Engineer: The target is a DUF1033 family protein from Macrococcus: MFQIKIMRADYEGWWLFEDWQEKVVLTKTFETRAEFMAGYQKQLIDLRQQYPNEVIGKYNIHAFYKNCELEFCEECDEDVQIYHSVIPLENGDVLQDGKLCKCIN

The starting antibody Fv, numbered sequentially along each chain, is: VH: DVQLKQSGSSLVQPSQSLSVTCTVSGFSLARSYIHWVRQSPGKGLEWLGVIITRRNAAYNAAFISRLSITKDNSKSQVFFKMNSLQARDTAIYYCARLPTPRRDEDGDYYWGQGTSVTVSS VL: DIQVTQTPSSLSASLGGKVTITCKTSQDVNNYFAWYQHKPGKGPRLLIHYASTLAPGIPSRFSGSGSGRDYSFSISNLEPEDIATYYCLQYLDRYTFGGGTKLEIK

In silico complex, binder last:
Amino acid sequence: MFQIKIMRADYEGWWLFEDWQEKVVLTKTFETRAEFMAGYQKQLIDLRQQYPNEVIGKYNIHAFYKNCELEFCEECDEDVQIYHSVIPLENGDVLQDGKLCKCIN
Amino acid sequence: DVQLKQSGSSLVQPSQSLSVTCTVSGFSLARSYIHWVRQSPGKGLEWLGVIITRRNAAYNAAFISRLSITKDNSKSQVFFKMNSLQARDTAIYYCARLPTPRRDEDGDYYWGQGTSVTVSS
Amino acid sequence: DIQVTQTPSSLSASLGGKVTITCKTSQDVNNYFAWYQHKPGKGPRLLIHYASTLAPGIPSRFSGSGSGRDYSFSISNLEPEDIATYYCLQYLDRYTFGGGTKLEIK
Repeated sequence: MFQIKIMRADYEGWWLFEDWQEKVVLTKTFETRAEFMAGYQKQLIDLRQQYPNEVIGKYNIHAFYKNCELEFCEECDEDVQIYHSVIPLENGDVLQDGKLCKCIN
Repeated sequence: DVQLKQSGSSLVQPSQSLSVTCTVSGFSLARSYIHWVRQSPGKGLEWLGVIITRRNAAYNAAFISRLSITKDNSKSQVFFKMNSLQARDTAIYYCARLPTPRRDEDGDYYWGQGTSVTVSS
Repeated sequence: DIQVTQTPSSLSASLGGKVTITCKTSQDVNNYFAWYQHKPGKGPRLLIHYASTLAPGIPSRFSGSGSGRDYSFSISNLEPEDIATYYCLQYLDRYTFGGGTKLEIK
């Protein structure tokens, strides 16, 4: 079972802090690797159309943001940058870089 | 003008705690990650940890039980606290901006002036 | 945590020469790898990040290469100001410095 989780947080998704699953706003599930690879590629294309900024970090996790998308953090008494990250999973585990097909890059 | 200014040198007795404040200017602390690194006479550079968000830090496994890094974005300050110091913890402690695990990382990274810490034997 | 082994621990070389330092990691760090210069009384200076990208203001006689678990750093045309200790850094996860290489110019 393959999944894509879209994470909305004040940090890029590749940090994977203990609270990262609390920041997930959308989950897509795929039964086959082929369906997953197609859905993953489409997800990246769709986000590139919405966001001018894209950074790629460890586990090939893509994070998207707009400079003006800030959220007030009451605990910080300050606005924080919002990131939208695409987290690929297999059987509940975040895929390591070597387990993603190179063609996704 | 980017600066990281650290609190001054400390003489610490064994088993006491170390607290160091790093005050940043010239960039937004809310959008930047501040790391802590120490340089000891016998071990060279050791990475201690990073503060990412107010609630989220990562630590070197060897220090996680006695290390706390926090921040206050409104004051542009990062707070480093390490408990249970021993003589081997004698070192210069730095706050710094280090590279992040991004492919397209920009290269303007700065170090604080360092805080010399001596743990009396 | 990811282990980093840096070799050699010390070097002695002539002015105008070339030196190479290597680091190995316990797992693939996907080029999240940097090289630092450290002189007594000063903070460390970033030379190279992302395995091979020179930091701003760093001369091209410094170079880095490698991938996966194996990384190399070279200084060509050695100058007296290159006397320092050099450290590699993996920054994929829970950052790890190498043990350092002391460079002396004879």

Analyst: All structures and binding outcomes here are computer predictions, not measurements.

Engineer: What does light Y95F do in CDR-L3?

Analyst: The predicted effect is neutral. Neither ring keeps steady contact with the target, so the hydroxyl seems dispensable. The starting design remains the parent.

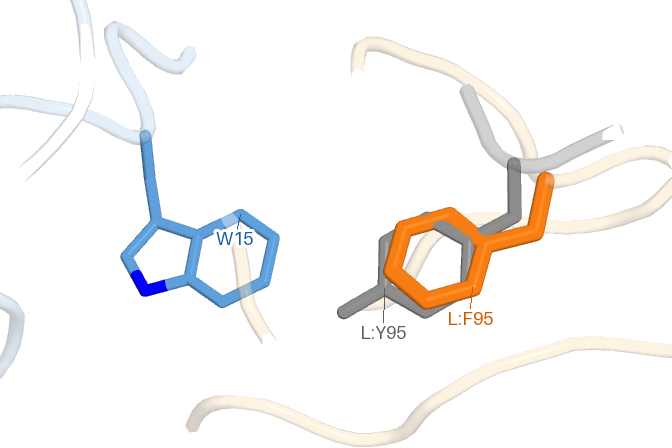
Light Y95F with target W15, showing the old side chain in gray, the new in orange and the target in blue. Dashes in these pictures mark polar contacts in a single prediction; the discussion ignores those that don't recur across predictions.

Engineer: What about heavy Y33E in CDR-H1 with heavy R55P in CDR-H2?

Analyst: This mutant is predicted to bind about as well as the parent. Glutamate still touches target W15, but replaces a hydrogen bond to target E12 with a like charge nearby. Proline keeps contact with target E75 without the salt bridge. A new hydrogen bond from heavy N56 to target D10 may compensate.

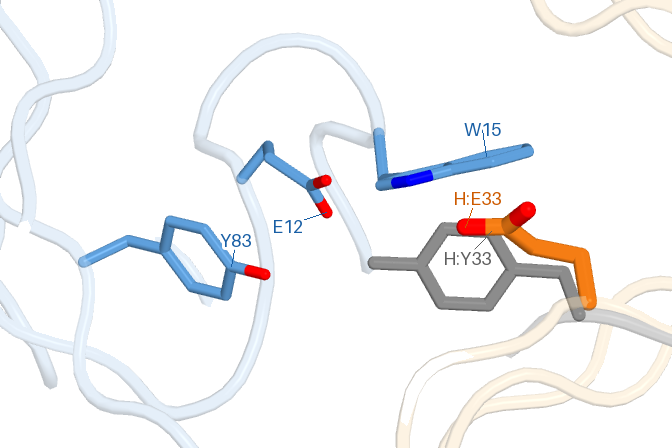
Heavy Y33E with target E12, W15 and Y83.

Engineer: And heavy T53Y in CDR-H2?

Analyst: Predicted binding is unchanged. Threonine lies against target D10 and Y11, whereas the larger tyrosine meets only D10.

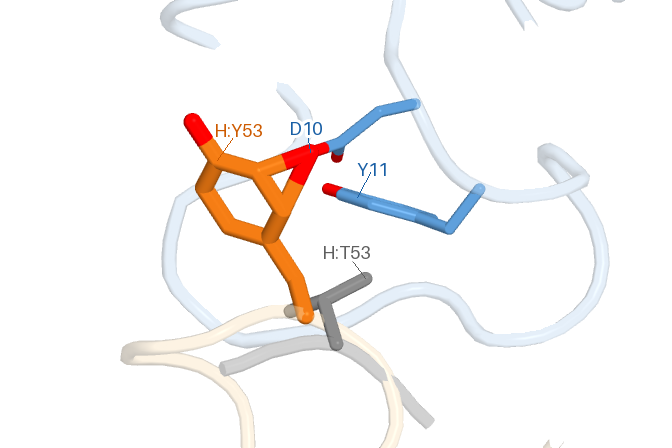
Heavy T53Y with target D10 and Y11.

Engineer: Suppose heavy N56H in CDR-H2 joins light Y32L in CDR-L1.

Analyst: The predicted effect is neutral. Histidine keeps asparagine's contact with target F17, adds Y11 and hydrogen-bonds to D19. The light tyrosine only grazes target I56, G57 and K58, and leucine just K58. The extra contacts bring no net gain.

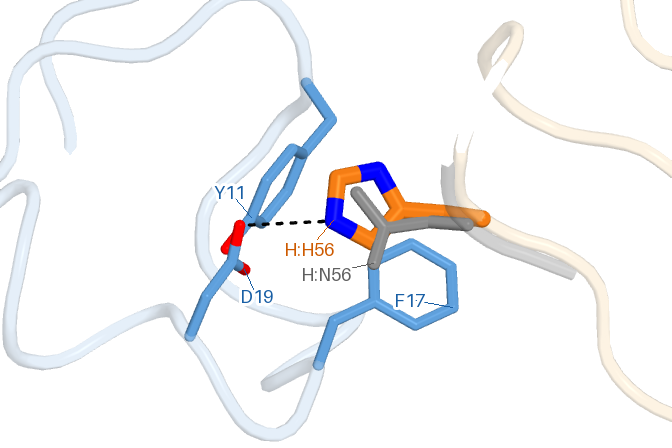
Heavy N56H with target Y11, F17 and D19.

Engineer: How does heavy R54E in CDR-H2 fare with light R94K in CDR-L3?

Analyst: It is predicted to bind much like the parent. Glutamate keeps contact with target C76 but leaves E75, as like charges might. Neither residue at light 94 engages the target steadily.

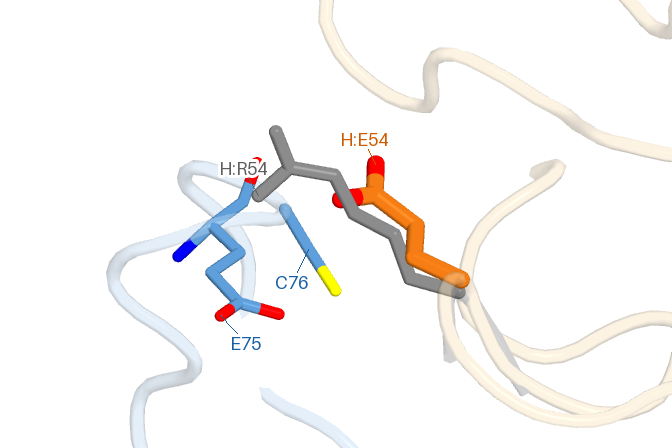
Heavy R54E with target E75 and C76.

Engineer: What about heavy S28Y in CDR-H1?

Analyst: It is predicted neither to stabilize nor to destabilize the complex. Tyrosine, like serine, finds no lasting target contact.

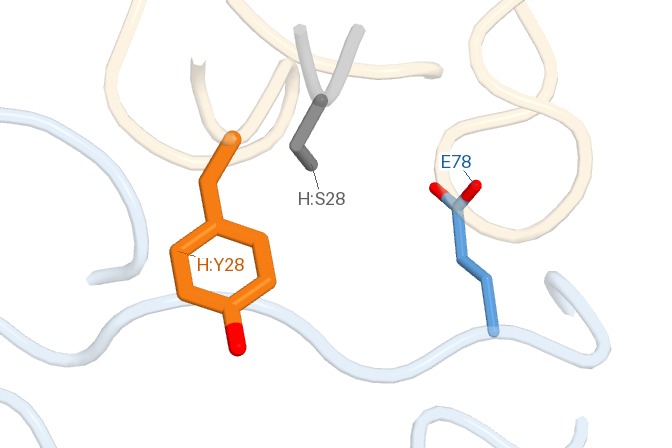
Heavy S28Y with target E78.

Engineer: And heavy N56L?

Analyst: The predicted effect is neutral. Leucine adds target Y11 to the F17 contact, and heavy R55 gains salt bridges to target D10 and D19. However, heavy T53 loses target D10 and Y11, so gains and losses may cancel.

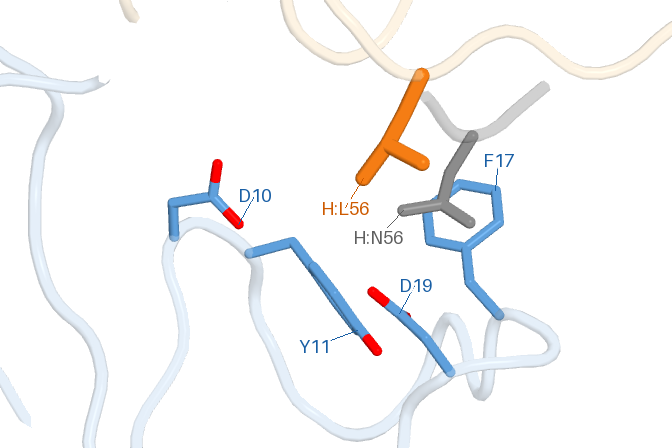
Heavy N56L with target D10, Y11, F17 and D19.

Engineer: What happens with heavy R103Y in CDR-H3 and light D93S in CDR-L3?

Analyst: Predicted binding holds level. Tyrosine loses arginine's hydrogen bond to target N60 but keeps the backbone bond to I56, which needs no particular side chain. Serine gives up the salt bridge to target K58, while light Y32 gains a hydrogen bond to that lysine's backbone. The parent is still the starting design.

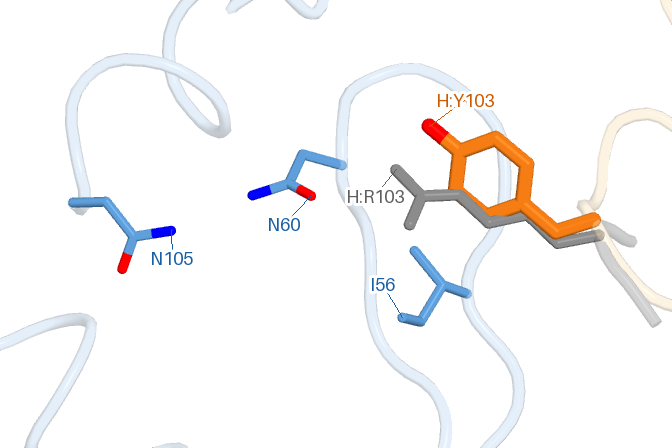
Heavy R103Y with target I56, N60 and N105.

Engineer: What if heavy T53Y comes with heavy P101W in CDR-H3?

Analyst: That mutant is predicted to bind worse. Tyrosine retains target D10 and Y11. Tryptophan keeps proline's contacts with target W14 and W15 and extends to G57 and K58. Since T53Y alone is neutral, tryptophan is the likelier cause, perhaps through crowding.

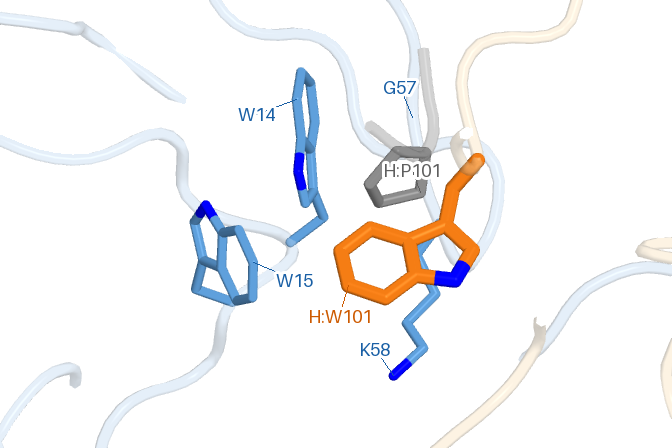
Heavy P101W with target W14, W15, G57 and K58.

Engineer: And heavy P101K?

Analyst: The predicted effect is positive, and this becomes the parent. Lysine keeps target W14, leaves W15 and reaches the strand at V55 and G57. Heavy R102 gains contact with target Y65 and a hydrogen bond to N67, and heavy S28 bonds to target E78. A slender, flexible chain may let the loop settle better than either ring does.

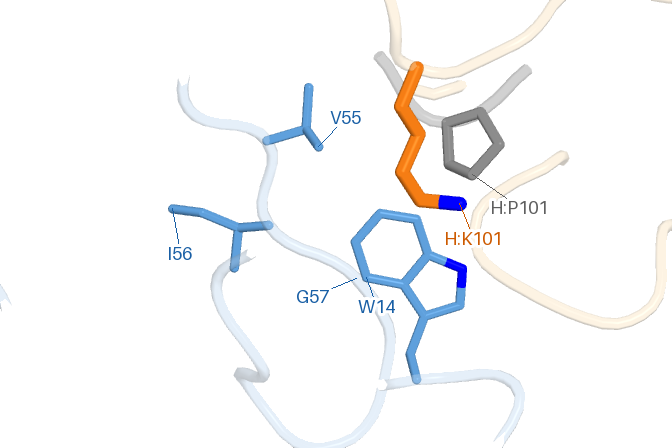
Heavy P101K with target W14, V55, I56 and G57, with the old binder overlaid on the new pose.

Engineer: What does light D93L do?

Analyst: It is predicted to destabilize the complex severely. Aspartate forms a salt bridge with target K58, which leucine cannot do, and the mutant has no reliable modelled pose. Serine is tolerated in the earlier double mutant, so hydrophobic bulk may matter as well as lost charge.

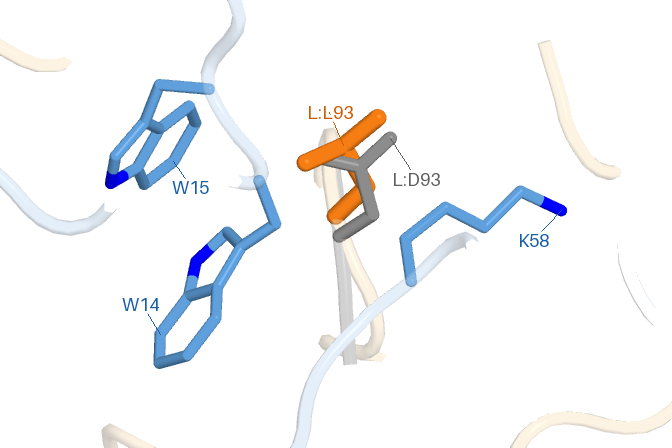
Light D93L with target W14, W15 and K58.

Engineer: How about heavy I52V in CDR-H2 with light R94L?

Analyst: The pair is predicted to bind better, and both substitutions pass into the new parent. Valine preserves isoleucine's contacts with target W15 and F17, while light 94 only brushes W15 before and after. Heavy Y33 gains packing against target W15, heavy D104 against Y65, and light Y32 against I56. The surfaces may fit more closely, but neither substitution can be credited alone.

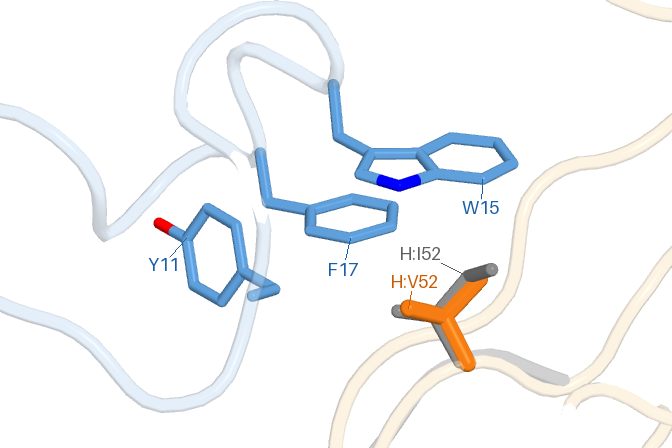
Heavy I52V with target Y11, W15 and F17.

Engineer: And light D93W?

Analyst: The predicted effect is negative. Tryptophan touches target W14, W15 and K58, but the salt bridge disappears and light L92 loses K58. As with leucine, a large hydrophobic group seems ill-suited beside this lysine.

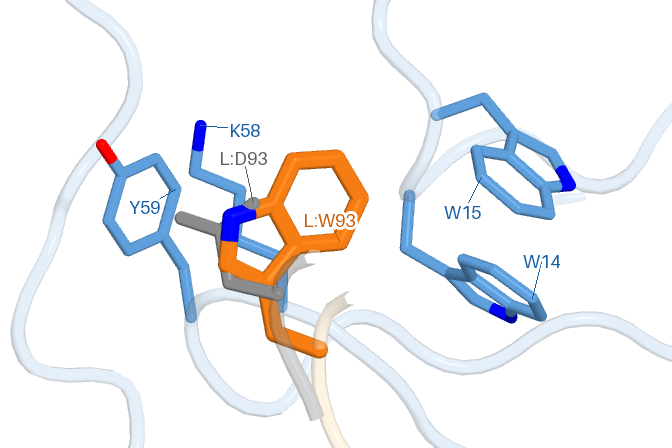
Light D93W with target W14, W15, K58 and Y59.

Engineer: What about its neighbor, with light L92P?

Analyst: That is predicted to bind far worse. Leucine rests against target G57 and K58, whereas proline makes no stable contact. Heavy R31 and D104 also lose hydrogen bonds to target D79 and Y65, respectively, suggesting that proline's constrained backbone shifts the wider interface.

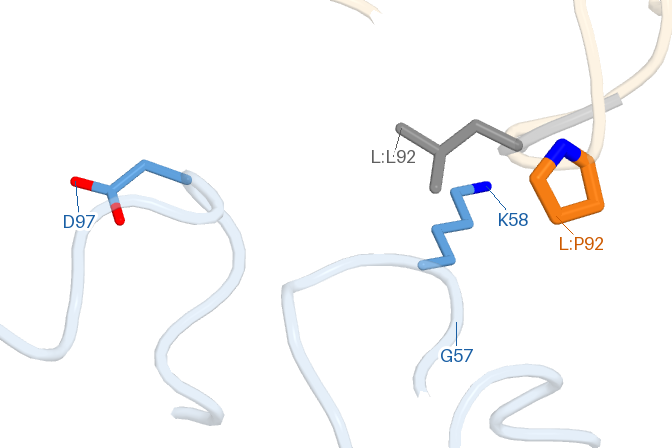
Light L92P with target G57, K58 and D97.

Engineer: And heavy R54H together with light L92T?

Analyst: They are predicted to destabilize the complex. Histidine touches target E75 and C76 but lacks the salt bridge that arginine makes to E75 in this parent. The shorter threonine only skims target G57 and K58, and light Y32 loses target I56. Either substitution could be responsible.

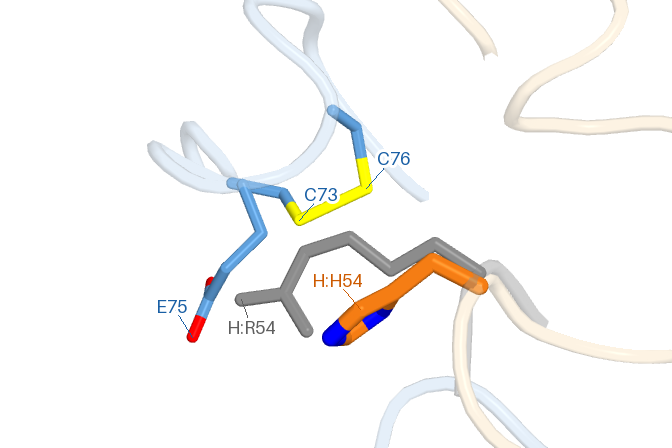
Heavy R54H with target C73, E75 and C76.

Engineer: What do heavy V52M and heavy N56M do together?

Analyst: The predicted effect is strongly negative. Heavy M52 retains target W15 and F17, and heavy M56 adds Y11 to F17, but heavy Y33 and V50 both lose packing against target W15. Position 56 accepts leucine and histidine in the starting design, so the longer chain at 52 may be displacing its neighbors, though it is not tested alone.

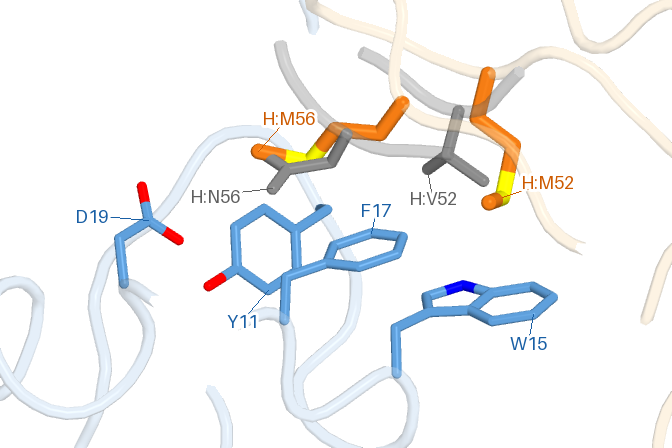
Heavy V52M and N56M with target Y11, W15, F17 and D19.

Engineer: And heavy Y33N?

Analyst: It is predicted to bind far worse, and no dependable pose emerges. Tyrosine hydrogen-bonds to target E12 and lies against W15, and asparagine may be too short for either role. Glutamate is tolerated here alongside heavy R55P in the starting design, so the need for the ring may depend on context.

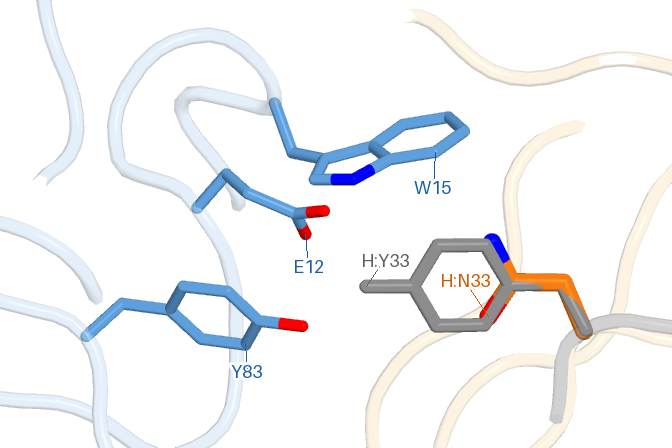
Heavy Y33N with target E12, W15 and Y83, overlaid on the parent's pose.

Engineer: Which design is best overall?

Analyst: The one carrying heavy I52V, heavy P101K and light R94L. It is predicted to bind far better than the start, with moderate confidence in the interface: VH: DVQLKQSGSSLVQPSQSLSVTCTVSGFSLARSYIHWVRQSPGKGLEWLGVIVTRRNAAYNAAFISRLSITKDNSKSQVFFKMNSLQARDTAIYYCARLPTKRRDEDGDYYWGQGTSVTVSS VL: DIQVTQTPSSLSASLGGKVTITCKTSQDVNNYFAWYQHKPGKGPRLLIHYASTLAPGIPSRFSGSGSGRDYSFSISNLEPEDIATYYCLQYLDLYTFGGGTKLEIK

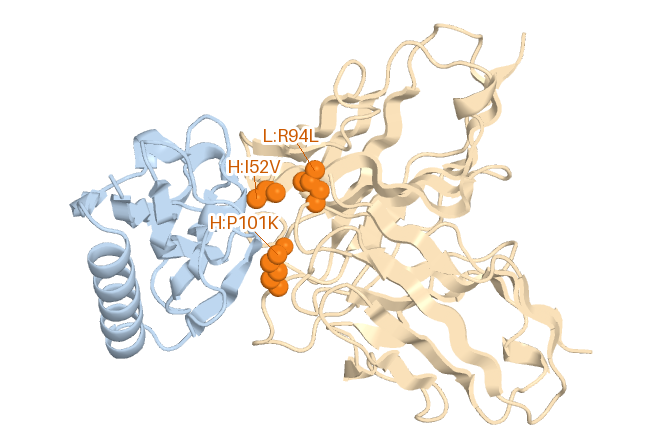
The final complex, with the target pale blue, the binder pale orange and the changed side chains as orange spheres.

Engineer: What does this target want from a binder?

Analyst: The predictions favor compact hydrophobic packing around target W15 and F17, with valine at heavy 52 alongside heavy V50, and tyrosine at heavy 33 also bonding to target E12. They favor a flexible lysine at heavy 101 against target W14, V55 and G57. Target K58 suits leucine at light 92 for packing and aspartate at light 93 for charge pairing. In the final model, heavy R31 and R54 also pair with target E78 and E75, while heavy R102 and D104 hydrogen-bond to target Y65.

The predictions disfavor large hydrophobic residues at light 93, proline at light 92 and asparagine at heavy 33. Less certainly, they disfavor tryptophan at heavy 101 and paired methionines at heavy 52 and 56. Extra contacts from a bigger side chain do not in themselves improve predicted binding.